The target was an HD domain-containing protein from Chloroflexota.

Target sequence: MPKSNKKSSNKKKPWRKTVKKAMKKATEAEAEQRFGTADPLFNYRWEHVTAVVTLALKLAELTGADAEVVEAAAWLHDVRKDTAANHAREGAKAAHEILPTTDFPKKKIGHVAKVIRSHQGLWRKKPLKDLEAQVLWDADKLAKIGLTSLFHFMPLIVMQGNGRTTPSLIENARSNNKWLPKTVSSMHTEPAKKAAKKRLKRFNKLLKNLEAELQGEDLLD

Starting nanobody, numbered sequentially rather than by an antibody scheme: EVQLLESGGGEVQPGGSLRLSCAASGFDVEISELSWYRQAPGKQREWVSHIELFGITYYAESVKGRFTISRDNAKNTLYLQMSSLRAEDTAVYYCARINNEDDDEEIVWGQGTLVTVKP

The predicted pose of the binder on its target:
């Protein structure tokens, strides 16, 4: 046992490493539940959360949101996905359990928890008012729109035993237009509104082009 | 109006199987988050399984590997396939639409269907 003790003294763990590890462990537990292994062929939850962190940090920079609040909330937002419909509330509780053990500023922990609590859903009628909550919402929903969402969801659908043919994968993706316009309309920040519209347009154009290639329609040019 | 109607409950021997159905009206199951819950006599209602958009599924530890949630979008119906049933699975089973966190949204419950696993 090191006297790491000599390590600088701090008994407090680095917060970023701690939240990443908690989320990775949660993704492994989810995969074990769903696929019988902590090491699935494609870890959708991890890919989703890391994409959300990237988008949330860029949105925080563009909007002036508190990057520490946004990043911690983004890492932890799905840490309790095992509780399904309660996951936003339970994720907020997890933030209150995890962050005090770290060097994260204690006075910001309540704000992280509130941001996580308000992220659930795919679209909403009433806009969120807190800037950091808006940023997490926008990042989380942007990650589900556009070309990246196809690469996140298609492997997952196949691993779940669905999507047995390329046309069925395309049709599953196309059916997202039942909700995607509502999600696009639910964006709060100006950069996210603009990006969401572009992502939806690219998504539908890609599906149209894929369908045309499968039918050899591009041979008729 | 949003409605949920469960069916498929009944009596079954230990180790047996049942499939519960939940016919939905007033909304599209394909774009909804849906769950099964159960309530045994004298106990609190507990979560059993959930399916969210894109077909991602979740299960309580007590039913993992034995129950399968699924949906049929053309029939607008949610299913719970139960196998390897045990006495402790005896409960009234409810489907629920759990959804879209608008501040004024409420969970919509079905009326429930009784599953009895004989001792």
């Amino acid at each position: 046992m090191p006297k790491s003790n000599k390590k600088s003294s701090n008994k407090k763990k680095p917060w970023r490493k701690t939240v990443k590890k908690a989320m990775k462990k949660a993704t492994e537990a989810e995969a074990e539940q769903r696929f019988g292994t902590a090491d699935p062929l494609f870890n959708y939850r991890w890919e989703h959360v890391t994409a959300v962190v990237t988008l949330a940090l860029k949105l925080a920079e563009l909007t002036g949101a508190d990057a520490e609040v946004v990043e911690a909330a983004a890492w932890l937002h799905d840490v309790r996905k095992d509780t399904a419909a309660n996951h936003a509330r339970e994720g907020a509780k997890a933030a209150h359990e995890i962050l005090p053990t770290t060097d994260f500023p204690k006075k910001k922990i309540g704000h992280v928890a509130k941001v996580i609590r308000s992220h659930q859903g795919l679209w909403r009628k009433k806009p969120l008012k807190d800037l950091e909550a808006q940023v997490l919402w926008d990042a989380d929903k942007l990650a589900k729109i556009g070309l990246t969402s196809l690469f996140h969801f298609m492997p997952l659908i196949v691993m779940q035993g669905n999507g047995r043919t390329t046309p069925s994968l395309i049709e599953n993706a196309r059916s997202n237009n039942k909700w995607l316009p509502k999600t696009v309309s639910s964006m709060h920040t100006e950069p996210a509104k603009k990006a969401a519209k572009k992502r939806l347009k690219r998504f539908n154009k890609l599906l149209k082009n894929l369908e045309a290639e499968l039918q050899g329609e591009d041979l008729l040019d | 109006e949003v409605q949920l109607l469960e069916s498929g409950g009944g009596e079954v021997q230990p180790g047996g199987s049942l499939r519960l159905s939940c016919a939905a009206s007033g909304f599209d199951v394909e774009i909804s988050e849906l769950s099964w819950y159960r309530q045994a006599p004298g106990k609190q209602r507990e979560w059993v399984s959930h399916i969210e958009l894109f077909g991602i599924t979740y299960y309580a530890e007590s039913v993992k590997g034995r129950f399968t949630i699924s949906r049929d979008n053309a029939k607008n119906t949610l299913y719970l396939q139960m196998s390897s049933l045990r006495a402790e699975d005896t409960a009234v089973y409810y489907c629920a639409r759990i959804n879209n966190e608008d501040d004024d949204e409420e969970i919509v419950w079905g009326q429930g269907t009784l599953v009895t696993v004989k001792p």

All structures and binding effects described here were computed, and none was measured.

With E30H and I31W in CDR1, the target was predicted to be engaged worse than by the starting nanobody, which remained the parent. Binder Glu30 had formed a salt bridge with target Lys178 and a hydrogen bond to Ser175, while Ile31 had rested against target Lys178 and Trp179. The variant could not be placed reliably on the target. Loss of the charge pair or crowding by tryptophan may have been responsible.

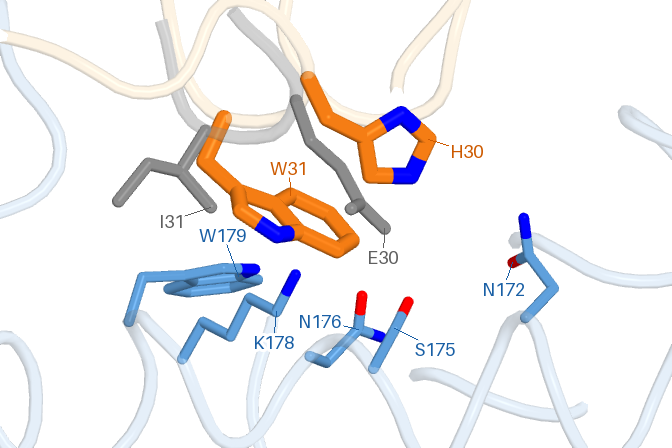
E30H and I31W near target Ser175, Lys178 and Trp179, with old side chains in gray, new ones in orange and target residues in blue. Dashes in these pictures mark polar contacts in a single prediction; the discussion ignores those that don't recur across predictions.

The E33T variant, changed in CDR1, was a stronger predicted binder than the parent. Glutamate had only grazed target Gln120, and threonine only grazed Ala85, so the local contacts did not explain the gain. The effect may have been indirect, since binder Tyr58 now settled against target Glu30 and Asp82. E33T was carried forward.

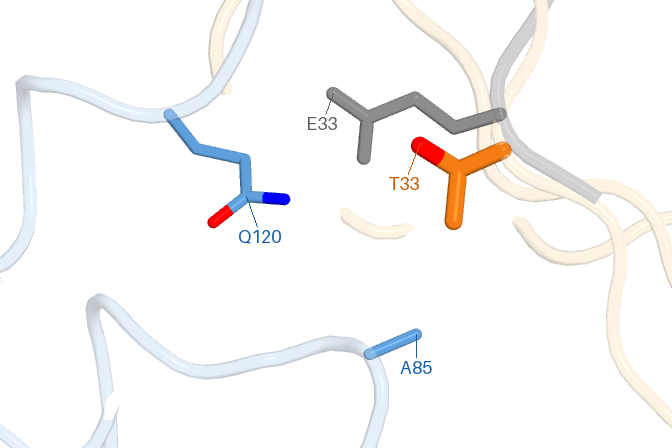
E33T with target Ala85 and Gln120.

The design combining E52W in CDR2 with D102Q and D103K in CDR3, modelled with the target, was seemingly a weaker binder. In the parent, Glu52 had paired with target Lys81, Asp102 had hydrogen-bonded to the backbone of target Lys125 and Lys126, and Asp103 had brushed target Arg124. No dependable binding geometry emerged. Removing three acids that faced basic residues was a plausible cause, and the parent was kept.

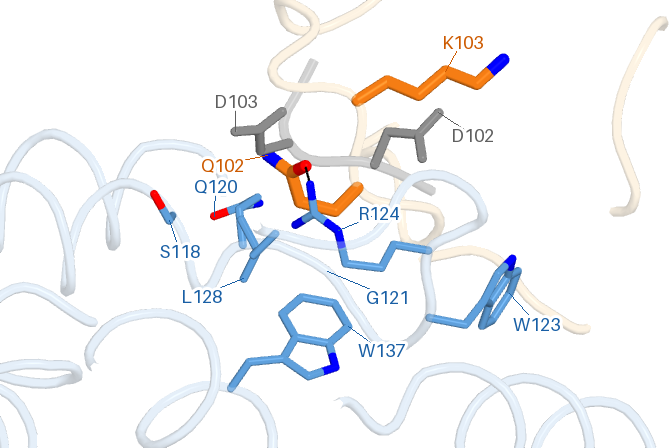
D102Q and D103K with target Gln120, Trp123, Arg124 and Leu128.

The CDR3 replacement N100F was predicted to leave the nanobody better able to bind. Asn100 had lain against target Trp123 and shared backbone hydrogen bonds with Leu122 and Trp123. Phenylalanine instead covered target Ala85, Asn86 and Gln120. In CDR2, Phe54 traded target Asn176 for Leu156, Ile56 reached target Tyr44 and Tyr59 met target Gln33. The broad ring probably buried enough surface to repay the lost hydrogen bonds. This design became the parent.

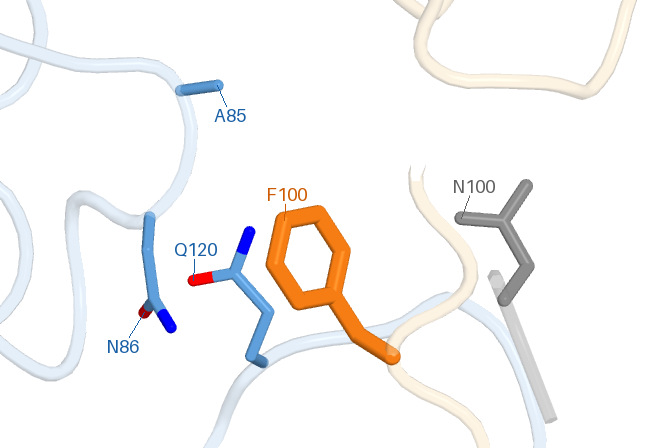
N100F with target Ala85, Asn86 and Gln120, the old binder laid onto the new pose.

With F100H and D102R in CDR3, the target was predicted to be engaged far worse than by the parent. His100 left the phenylalanine's site for target Leu122 and Trp123. Arg102 found no lasting partner, whereas aspartate had bonded to the backbone of target Lys125 and Lys126. Arginine seemed ill suited to this basic loop, though its cost could not be separated from that of the smaller, more polar ring. Neither replacement was kept.

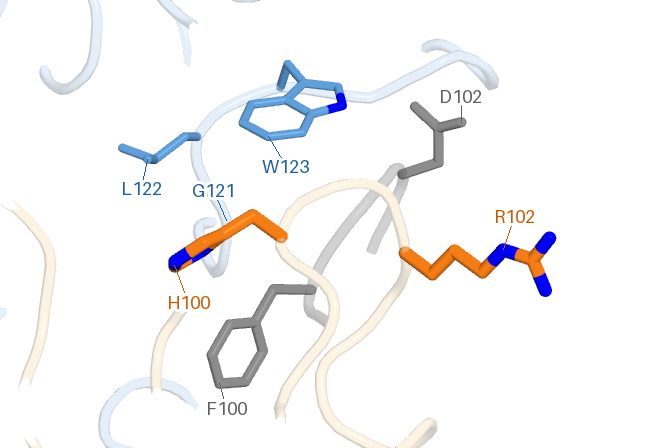
F100H and D102R with target Gly121, Leu122 and Trp123, the old binder laid onto the new pose.

The variant with Y58R in CDR2 and D103G in CDR3 was computed to be a weaker binder and was set aside. Binder Tyr58 had hydrogen-bonded to target Arg45 and leaned on Glu30, Lys81 and Asp82. Arginine stayed against the last two, bonding to their backbone and to Gln33, but probably brought unwelcome positive charge. Gly103 meanwhile gave up the aspartate's salt bridge to target Arg124, and framework Trp47 lost target Thr83 and Ala84.

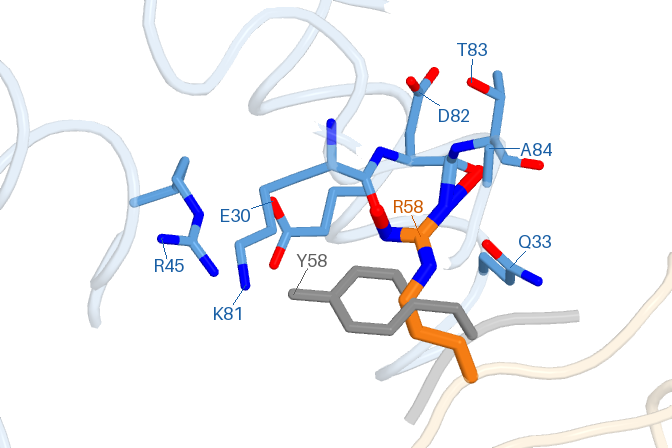
Y58R with target Glu30, Gln33, Arg45, Lys81 and Asp82.

Modelled in the complex, the design with E30D in CDR1 and T57E in CDR2 appeared to bind more weakly, so the parent stood. The shorter Asp30 kept the salt bridge to target Lys178 but lost the hydrogen bond to Ser175. Binder position 57 only skimmed target Gln33 and Arg34 in either form. Its neighbours Phe54 and Tyr59 lost their packing on target Leu156 and Gln33, respectively, suggesting a less snug CDR2.

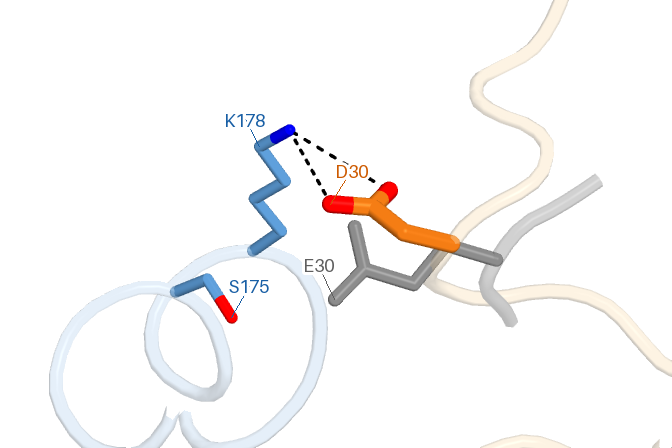
E30D with target Ser175 and Lys178.

Together, I56S in CDR2 and F100L in CDR3 were expected to leave the nanobody far less able to bind. Ile56 had nestled among target Arg34, Tyr44 and Leu156, whereas serine offered only a hydrogen bond to Arg34. Leu100 retained target Gln120 but lost Ala85 and Asn86. Both replacements shrank a nonpolar side chain, which likely reduced buried surface in two loops at once. Both were dropped.

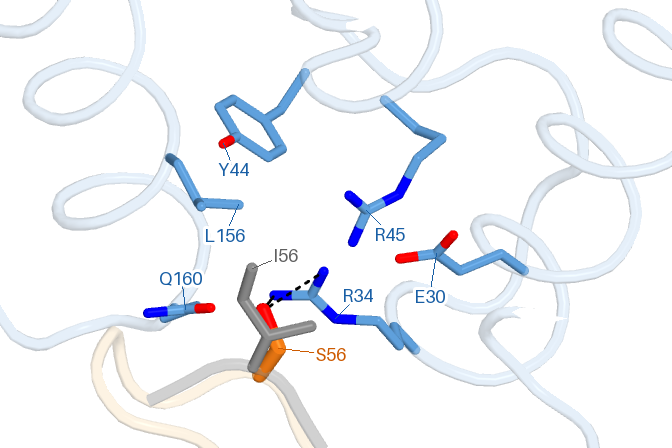
I56S with target Arg34, Tyr44 and Leu156.

With G55D in CDR2 and D102T in CDR3, the target was predicted to be engaged better than by the parent. Asp55, like the glycine before it, made only glancing contact near target Gln160. Thr102 surrendered the aspartate's bonds to target Lys125 and Lys126, but binder Glu101 gained a backbone hydrogen bond with Lys125 and Phe100 reached target Gly121. A reseated CDR3 may have outweighed the packing that binder Phe54 and Tyr59 lost. Both replacements were carried forward.

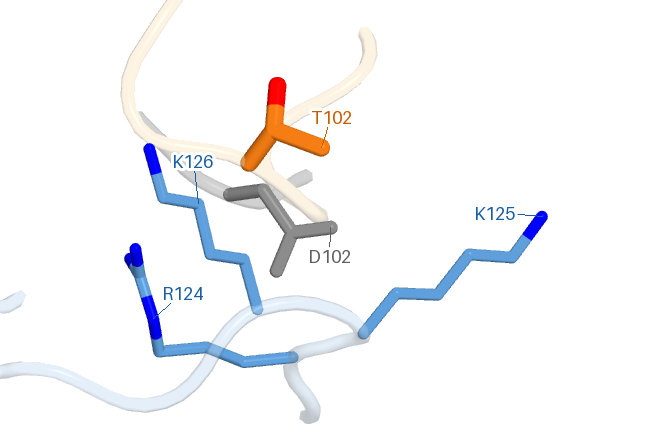
D102T with target Arg124, Lys125 and Lys126.

The CDR3 variant E101Y was a far weaker predicted binder than the parent and was discarded. Glu101 had hydrogen-bonded to target Trp123 and held Lys125 through both a salt bridge and a backbone bond. Tyrosine shifted to target Leu122 and Trp123, packing there and bonding through its backbone, while binder Leu53 lost Leu122. This lone replacement suggested that a neutral ring could not substitute for the acid's hold on Lys125.

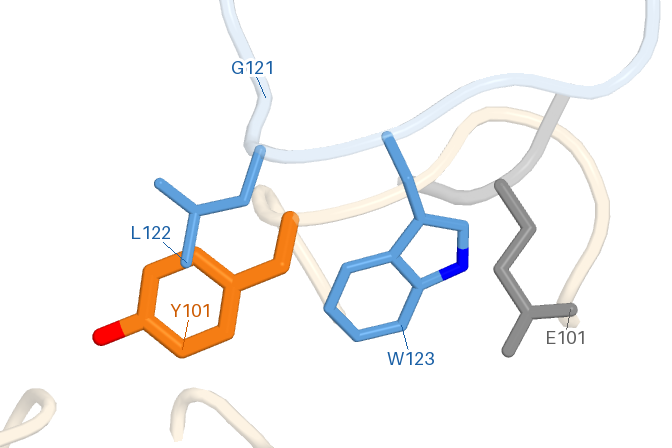
E101Y with target Gly121, Leu122 and Trp123, the old binder laid onto the new pose.

The design with D55N in CDR2 and F100N in CDR3, modelled with the target, was seemingly a weaker binder and was not retained. Binder position 55 stayed at the fringe of target Gln160 and Asn162. Asn100 returned to target Trp123, abandoning the ring's contacts with Gln120 and Gly121. That fitted the earlier preference for phenylalanine, although removing the charge at position 55 may also have mattered.

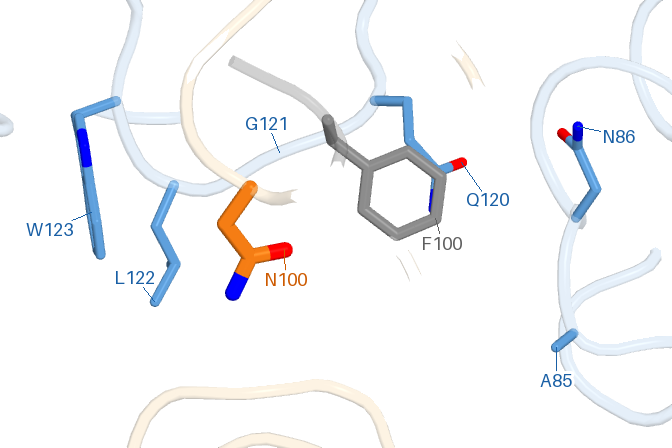
F100N with target Gln120, Gly121 and Trp123.

The CDR3 replacements N99D and E105P were predicted to leave the nanobody less able to bind. Position 99 had no persistent target partner before or after. Glu105 had formed a salt bridge with target Arg89 and a hydrogen bond to Asn86, and proline made neither. Those losses, or the new charge at position 99, could have accounted for the decline. The parent was unchanged.

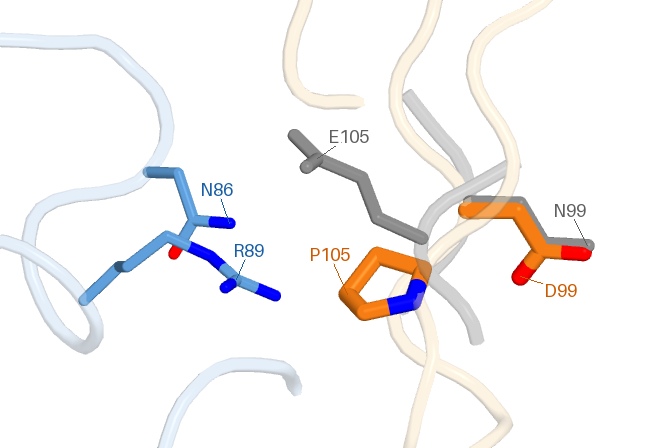
N99D and E105P with target Asn86 and Arg89.

With N99T and D104E in CDR3, the target was computed to be engaged better, and this design became the parent. Neither position held a stable contact in either form, so any effect was presumably on loop shape. Consistent with that, binder Phe100 reached target Asn86, Glu101 added a backbone hydrogen bond with target Lys126, and the Thr102 backbone bonded to target Arg124.

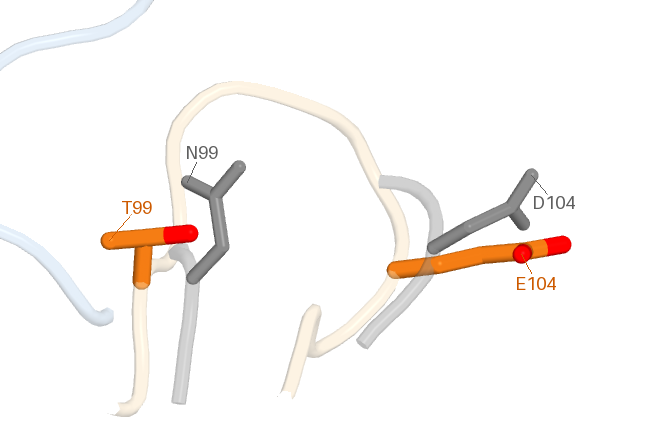
N99T and D104E, with no target residue close enough to be drawn.

The CDR2 variant with Y58K and Y59L was a weaker predicted binder and was dropped. Lys58 bonded to target Gln33 and the Asp82 backbone but lost the tyrosine's contacts with Arg45 and Lys81. Leu59 made a backbone bond to target Gln33, which tyrosine had only brushed, while binder Ile56 lost target Leu156. As with arginine, positive charge at position 58 may have been unwelcome.

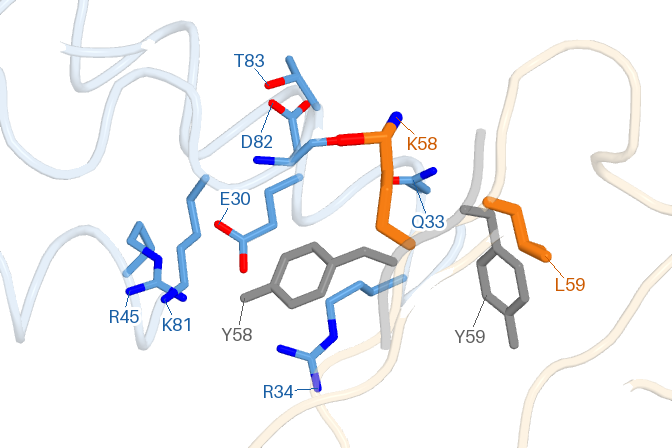
Y58K and Y59L with target Gln33, Arg45, Lys81 and Asp82.

Modelled with the target, the design with E30S and T33E in CDR1 and E105P in CDR3 was seemingly a stronger binder. Ser30 replaced the glutamate's links to target Ser175 and Lys178 with a hydrogen bond to Lys178, and the restored Glu33 lightly touched target Gln120. In this parent Glu105 had merely grazed target Asn86, so proline may have cost less than before. Binder Tyr58 and Phe100 gained target Ala84 and Ala85, respectively, but the contacts gave no clear explanation. All three replacements were carried forward.

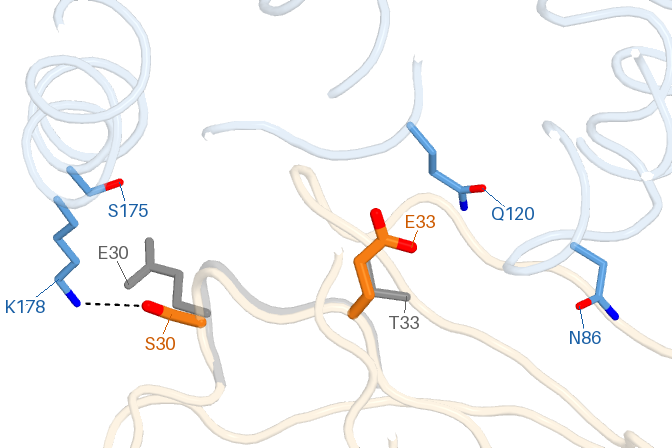
E30S and T33E with target Gln120, Ser175 and Lys178.

S30L and E33M in CDR1, with I56R in CDR2, were expected to leave the nanobody far less able to bind, and none was kept. Leu30 lay against target Lys178 without serine's hydrogen bond, and Met33 remained peripheral. Arg56 gave up the isoleucine's contact with target Leu156 and paired with target Glu30, but came close to Arg34 and Arg45. Repulsion there may have unsettled CDR2, where Thr57 and Tyr58 lost their bonds to those arginines.

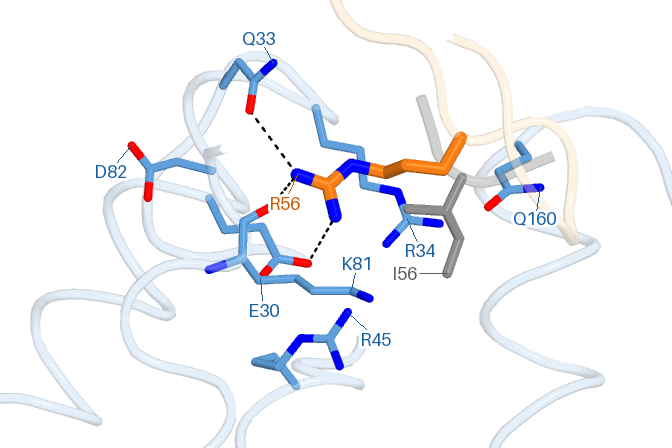
I56R with target Glu30, Gln33, Arg34, Arg45 and Lys81.

With Y58G in CDR2 and T102M in CDR3, the target was predicted to be engaged about as well as by the parent, which was retained. Glycine lost the tyrosine's contacts with target Arg45, Lys81 and Ala84, while Met102 kept the threonine's with target Arg124 and Lys126. New contacts, including a hydrogen bond from binder Glu33 to target Gln120, may have compensated. The earlier declines with basic residues at position 58 therefore seemed unlikely to reflect loss of the ring alone.

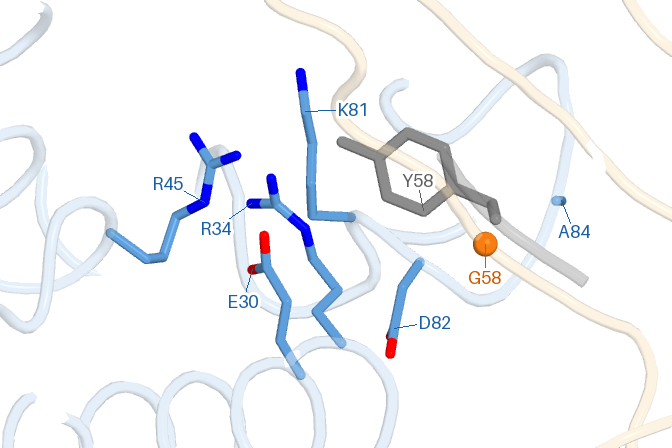
Y58G with target Arg45, Lys81, Asp82 and Ala84.

The CDR1 variant S30E was essentially no different from the parent in predicted binding. Glutamate regained its salt bridge to target Lys178 and hydrogen bond to Ser175, but serine's bond to Lys178 apparently served as well. Ser30 stayed.

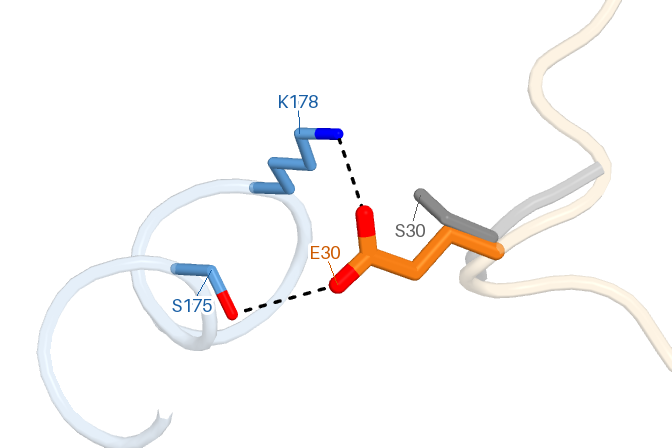
S30E with target Ser175 and Lys178.

The best design overall carried E30S, G55D, N99T, N100F, D102T, D104E and E105P. It was predicted to bind far better than the starting nanobody, with a confidently modelled interface.

Final sequence: EVQLLESGGGEVQPGGSLRLSCAASGFDVSISELSWYRQAPGKQREWVSHIELFDITYYAESVKGRFTISRDNAKNTLYLQMSSLRAEDTAVYYCARITFETDEPEIVWGQGTLVTVKP

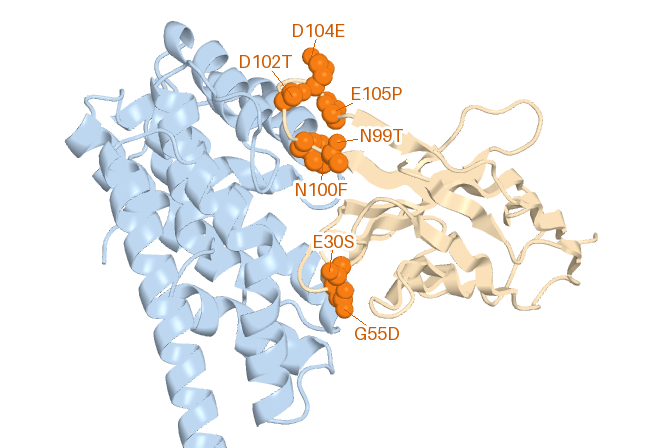
The whole final complex, with the target in pale blue, the binder in pale orange and side chains that differ from the start as orange spheres.

The predictions favored acids facing the target's basic residues, most clearly binder Glu101 at target Lys125. The final model also paired binder Asp103 with target Arg124 and Lys126, Glu52 with target Lys81, and Asp28 with target Lys178. For packing, the predictions favored phenylalanine at position 100, against target Ala85, Gln120 and Gly121, and designs that kept nonpolar Ile56 on target Leu156. Binder Leu53 and Phe54 added hydrophobic contact but were never varied. Position 30 accepted serine or glutamate, and position 102 seemed to need no acid. Disfavored were tyrosine at 101, designs with smaller side chains at 100, and designs bringing positive charge to 56, 58, 102 or 103, although those charges always arrived with other replacements.